The target is a winged helix-turn-helix transcriptional regulator from unclassified Theionarchaea, possibly a single domain of the full protein. Its binding site is a mostly helical surface that mixes charged side chains with nonpolar patches and short loops.

Target sequence: MKENQKDFLSVLGRSSTKKILEFLDSHDNVQLDNLTHFATSFTLKRLFQELMEFNLIKCHVQMDDEKKVWYELTEKGTKILHALRELERILRSSHTRVGE

The starting design is a helical minibinder of 93 residues: SLFPLILAGILLKAAEKAYKEGKLTEKQFKKFKKNNEKYLKASADIEELNQYAISNKLSKKEQKKFEKQIDKAFKEEDKAFRVLLDIIEIMNN

All structures and binding outcomes described here are computational estimates, and none has been measured.

At the start, binder helix 1 lies against target Ser15, Glu88 and Leu91. Helix 2 meets target Gly13, Lys19 and the stretch from Phe38 to Thr43. Helix 3 runs from target Phe42 and Arg46, past Arg14, to the target's N-terminal helix.

Trial 1 makes the edit p.Leu7Phe in helix 1, where the leucine only grazes target Gly13. The variant ranks about the same as the starting design and is not kept. The phenylalanine rests against target Leu12 and Gly13, but this added contact brings no evident gain.

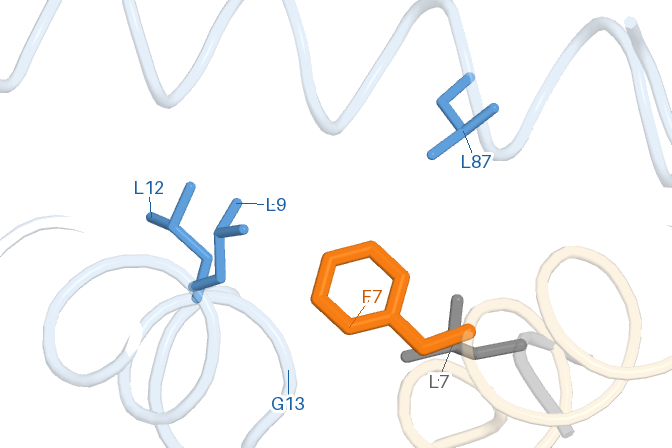
Binder edit p.Leu7Phe, with the old side chain in gray, the new one in orange, and target Leu9, Leu12, Gly13 and Leu87 in blue. Each close-up shows one of several predicted models, with close polar atoms joined by dashes; only those that persist from model to model count as bonds in the text.

Trial 2 introduces p.Leu2Trp near the start of helix 1, replacing a leucine with no consistent target contact. The design ranks worse and is dropped. The tryptophan lies against target Arg92, a new contact that does not explain the decline.

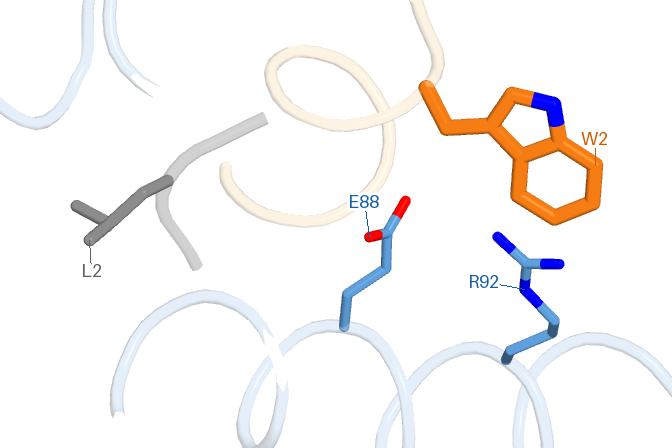
The p.Leu2Trp edit near target Glu88 and Arg92, with the old binder overlaid on the new pose.

Trial 3 tests p.Arg82Asn in helix 3. The arginine forms salt bridges with target Glu3 and Asp7 and leans on Lys6. By the model, the variant is far less likely to bind, and it is discarded. Its position on the target cannot be predicted reliably, so its contacts are unknown. Asparagine may be too small to replace the arginine's interactions with the target's N-terminal helix.

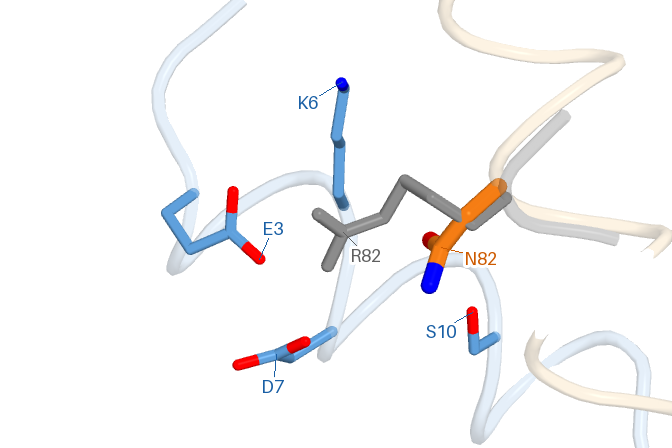
The p.Arg82Asn edit with target Glu3, Lys6, Asp7 and Ser10.

Trial 4 applies p.Gln63Asn to a helix 3 residue that just brushes target Phe42. The ranking is essentially unchanged, and the glutamine stays. The asparagine has no lasting target contact, while binder Ile54 gains one with target Thr40. Position 63 appears to be peripheral.

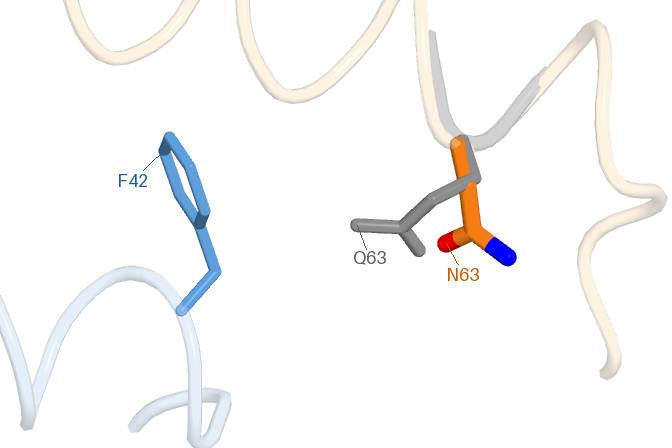
The p.Gln63Asn edit beside target Phe42.

Trial 5 reverses a charge in helix 3 with p.Asp86Arg, where the aspartate forms a salt bridge with target Lys6. The result is expected to be a far weaker binder and is rejected. The arginine finds no stable partner, although binder Glu77 picks up packing against target Arg14. The likely cause is the loss of the salt bridge, compounded by placing a positive charge near the lysine.

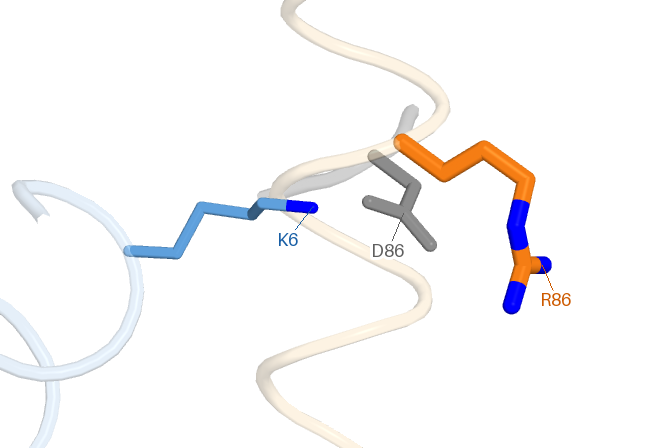
The p.Asp86Arg edit beside target Lys6.

Trial 6 makes p.Arg82His, replacing the arginine that pairs with target Glu3 and Asp7 and touches Lys6. This variant ranks better and becomes the best design so far. The histidine gives up the salt bridges, but sits against target Lys6 and Asp7 and hydrogen-bonds to Asp7. Elsewhere, binder Asp78 is no longer close to the like charge of target Glu50, and binder Glu89 loses its salt bridge to Lys6. Taken with the asparagine result, this suggests that position 82 can do without salt bridges if its side chain supplies both close packing and a hydrogen bond.

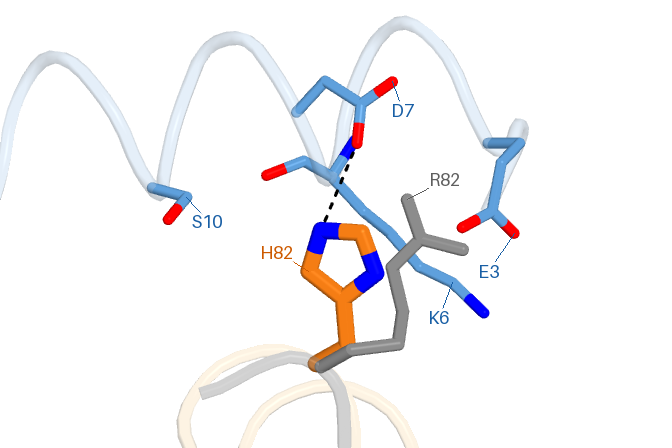
The p.Arg82His edit with target Glu3, Lys6, Asp7 and Ser10.

Trial 7 combines p.Leu2Glu + p.Asp78Asn. Binder Leu2 now makes marginal contact with target Arg92, while Asp78, in helix 3, hydrogen-bonds to target Ser10 and forms a salt bridge with Arg14. The pair ranks level with the His82 design, and neither edit is kept. Glu2 forms a salt bridge with Arg92. Asn78 hydrogen-bonds to target Asp7 and Ser10 but lacks the Arg14 bridge, and binder His82 stops packing against Asp7. A gain at one site may offset a loss at the other, but their effects cannot be separated.

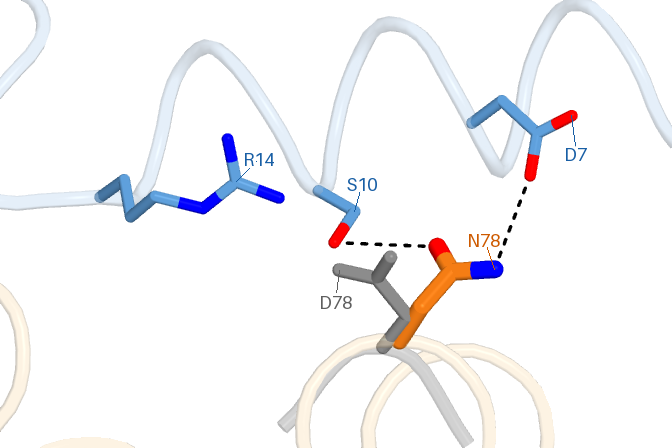
The p.Asp78Asn edit with target Asp7, Ser10 and Arg14.

Trial 8 tests p.Asp78Tyr, again replacing the aspartate that engages target Ser10 and Arg14. The model finds this design less likely to bind, so Asp78 remains. The tyrosine touches and hydrogen-bonds to target Asp7 instead of the former partners. Since asparagine retains the Ser10 bond in the previous trial, losing it or accommodating a bulky ring may add to any cost of the missing salt bridge.

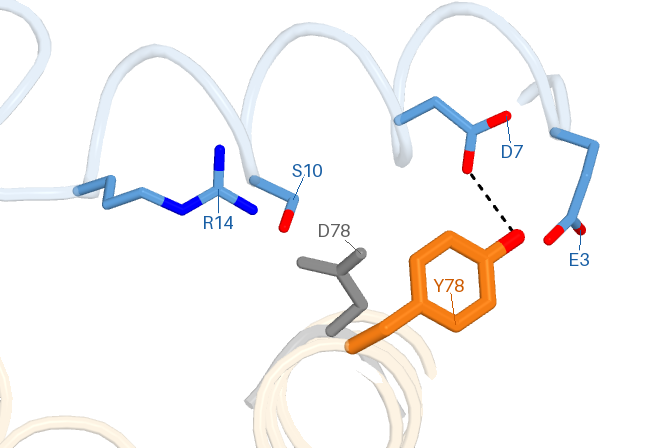
The p.Asp78Tyr edit with target Glu3, Asp7, Ser10 and Arg14.

Trial 9 shortens a side chain late in helix 3 with p.Glu89Asp. The glutamate touches target Met1 and hydrogen-bonds to its backbone. Predicted binding is about the same, and the edit is set aside. The aspartate keeps the backbone bond and trades the Met1 packing for a salt bridge with target Lys6, apparently an even exchange.

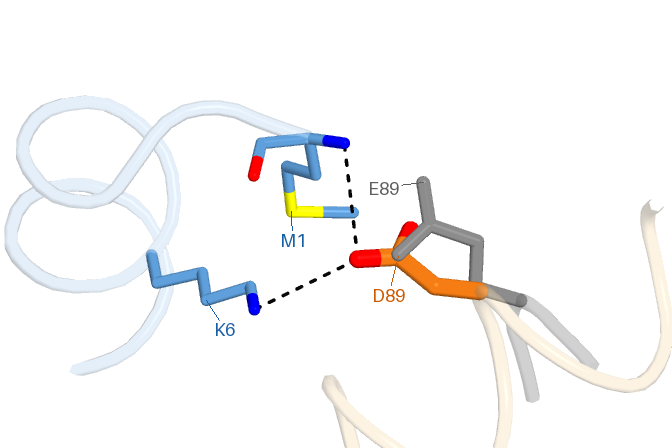
The p.Glu89Asp edit near target Met1 and Lys6.

Trial 10 introduces p.Glu77Tyr in helix 3, where the glutamate forms a salt bridge with target Arg14. The variant ranks about the same and is not adopted. The tyrosine hydrogen-bonds to the backbone of target Ser10, Gly13 and Arg14 and lies along Ser10 and Arg14. Binder Asn50 also gains a hydrogen bond to target Thr40, and binder Leu85 reaches target Met1. These contacts may only compensate for the lost charge pair.

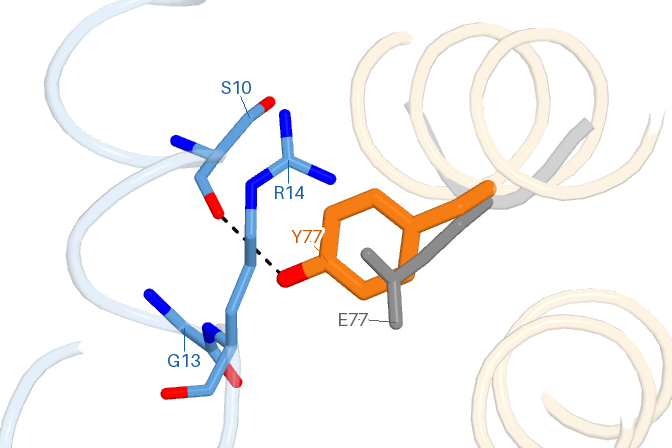
The p.Glu77Tyr edit with target Ser10, Gly13 and Arg14.

Trial 11 makes p.Phe3Met in helix 1. In the best design so far, this phenylalanine contacts target Gly13, Leu87 and Leu91. The variant is expected to be a stronger binder, and Met3 is carried forward with His82. The methionine fits against target Gly13 and Leu84. Binder Pro4, Ile6 and Leu7 gain contacts with target Arg14, Glu88 and Gly13, respectively, while binder Phe66 loses touch with target Phe42. A flexible side chain may let helix 1 settle more closely than the rigid ring allows.

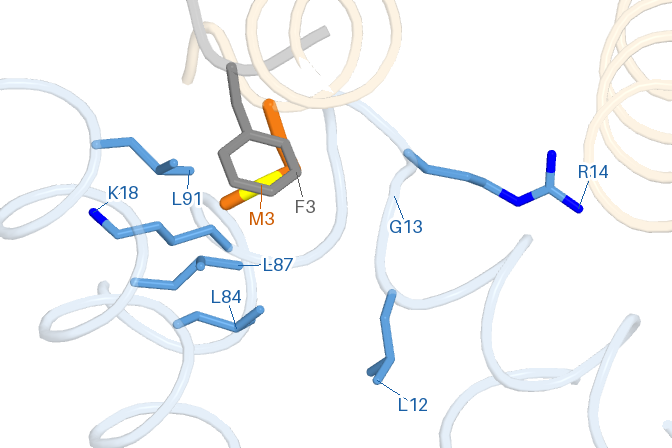
The p.Phe3Met edit among target residues including Gly13, Leu84, Leu87 and Leu91.

Trial 12 applies p.Phe81Leu to a helix 3 residue that covers target Leu9 and Ser10. The design is about as likely to bind, by the model, and Phe81 stays. The leucine touches only Ser10, and binder Leu7 loses its contact with target Gly13. The aromatic ring therefore seems dispensable when another hydrophobic side chain replaces it.

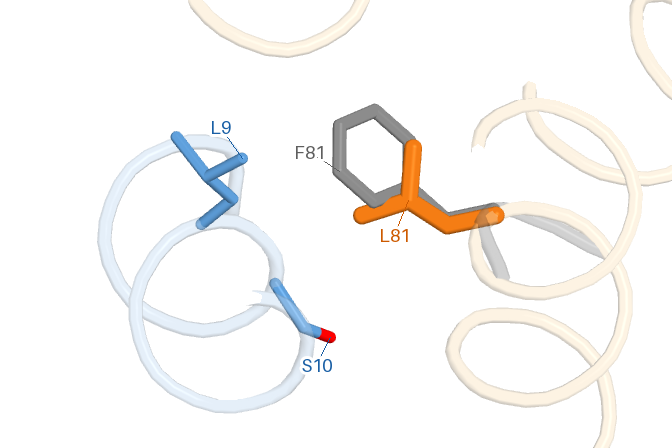
The p.Phe81Leu edit beside target Leu9 and Ser10.

Trial 13 tests p.Glu47Asp in helix 2. The glutamate hydrogen-bonds to target Ser15 and forms a salt bridge with Lys19. The ranking holds steady, and the edit is not retained. The shorter aspartate keeps only the Ser15 bond, which suggests that the Lys19 bridge contributes little.

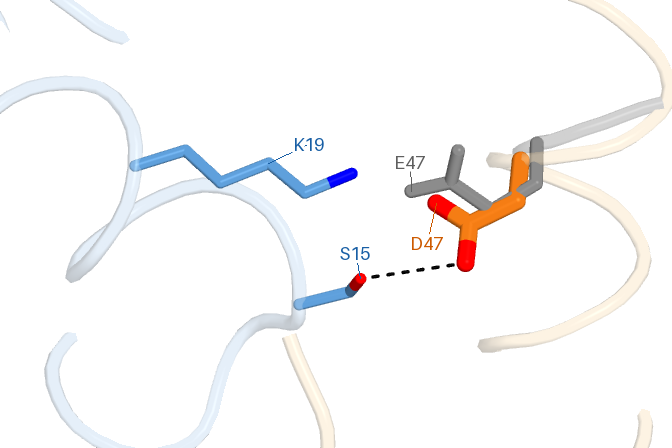
The p.Glu47Asp edit near target Ser15 and Lys19.

Trial 14 introduces p.Asn50Asp, also in helix 2. The asparagine sits against target Ala39 and Thr43 and hydrogen-bonds to Thr43 and the Thr40 backbone. Expected binding is much the same, so Asn50 remains. The aspartate contacts all of these residues and hydrogen-bonds to both threonines. Binder Gln51 gains a bond to the backbone of target Phe38, and binder Phe66 again meets target Phe42. A small hydrogen-bonding side chain seems to serve here with or without a charge.

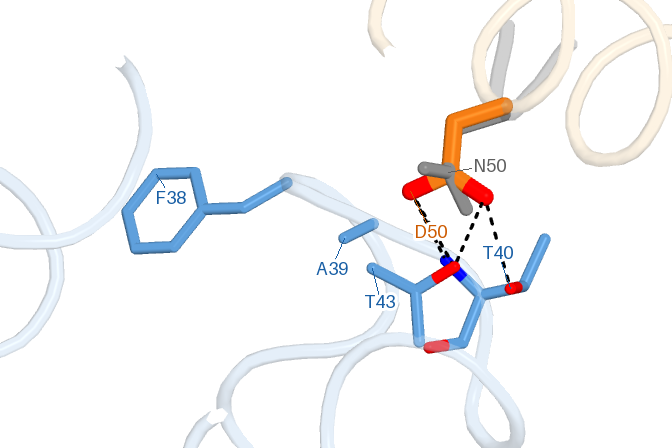
The p.Asn50Asp edit with target Phe38, Ala39, Thr40 and Thr43.

Trial 15 combines p.Leu7Phe + p.Glu89Asp. In the best design so far, Leu7 touches target Gly13, while Glu89 contacts target Met1, bonds to its backbone and once more forms a salt bridge with Lys6. The combination ranks better, and both edits are carried forward. Phe7 spans target Leu12, Gly13 and Leu84, and Asp89 preserves the glutamate's interactions. Binder Met3 also reaches target Lys18, while binder Asp86 comes near the like charge of target Glu3. Broader nonpolar packing is one possible explanation. However, each edit alone makes little difference in an earlier design lacking Met3, so neither can be given the credit.

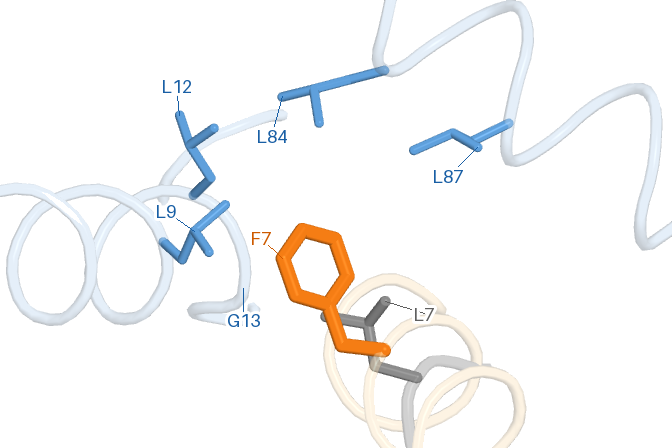
The p.Leu7Phe edit with target Leu9, Leu12, Gly13, Leu84 and Leu87.

Trial 16 pairs p.Ile54Lys + p.Asp89Gln. Ile54, in helix 2, rests on target Phe38 and Ala39, and Asp89 engages target Met1 and Lys6. The variant is expected to be a weaker binder, and both edits are dropped. Lys54 contacts target His37 and Phe38 and bonds to the His37 backbone. Gln89 still touches Met1 but loses the backbone bond and the salt bridge. Binder His82 also loses its packing against target Asp7, although binder Asp86 is no longer near target Glu3. The decline could reflect a charge replacing a hydrophobic contact, the lost polar interactions at position 89, or both.

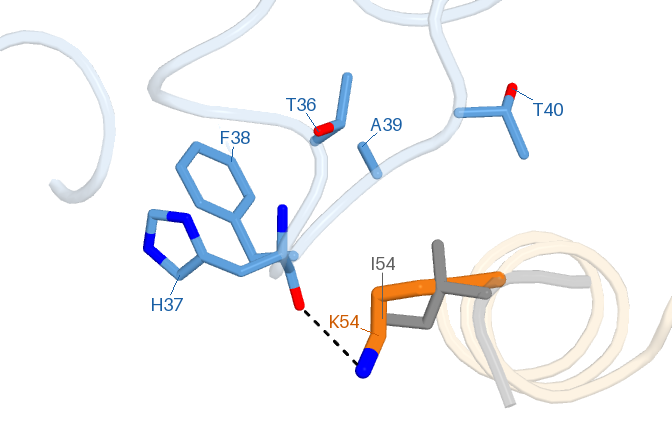
The p.Ile54Lys edit beside target residues Thr36 to Thr40.

Trial 17 makes p.Ile70Val in helix 3, where the isoleucine contacts target Phe42 and Thr43. The design ranks about the same, and Ile70 stays. The valine reaches only Phe42, while binder Asn50 gains a hydrogen bond to target Thr40 and binder Phe66 meets Phe42. These nearby adjustments may make up for the smaller side chain.

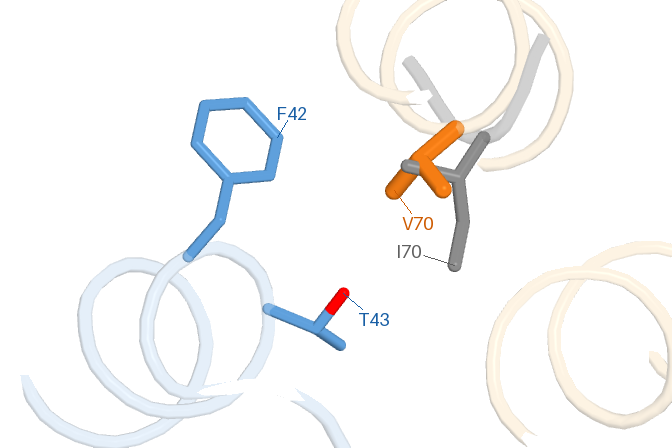
The p.Ile70Val edit beside target Phe42 and Thr43.

The best design overall comes from trial 15 and carries p.Phe3Met + p.Leu7Phe + p.Arg82His + p.Glu89Asp. It ranks far better than the starting design, and its interface is predicted with confidence.

Final sequence: SLMPLIFAGILLKAAEKAYKEGKLTEKQFKKFKKNNEKYLKASADIEELNQYAISNKLSKKEQKKFEKQIDKAFKEEDKAFHVLLDIIDIMNN

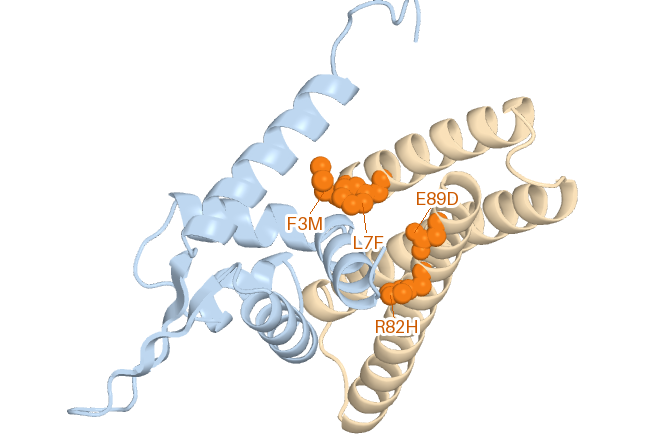
The whole final complex, with the target in pale blue, the binder in pale orange and the side chains that differ from the start as orange spheres.

The predictions favor a binder that combines nonpolar packing from helix 1 with matched polar contacts from helix 3. In helix 1, they favor a flexible methionine at position 3, accompanied in the best design by phenylalanine at 7, over target Leu12, Gly13 and Leu84. Facing the target's N-terminal helix, they favor histidine at 82 against Lys6 and Asp7 and an acidic residue at 86 to pair with Lys6, probably with another at 89. A small polar side chain at 78 suits target Ser10 and Arg14. Around target Phe38 to Thr43, the preferred design keeps a small hydrogen-bonding residue at 50 and hydrophobic residues at 54 and 70. Binder Tyr39, Asp71, Phe74 and Leu85 also line the interface, but are untested.

Conservative edits at binder positions 47, 50, 63, 70 and 81, and tyrosine at 77, are tolerated without predicted benefit. The predictions weigh most heavily against arginine at 86 and asparagine at 82. They also disfavor tryptophan at 2, tyrosine at 78, and lysine at 54 combined with glutamine at 89.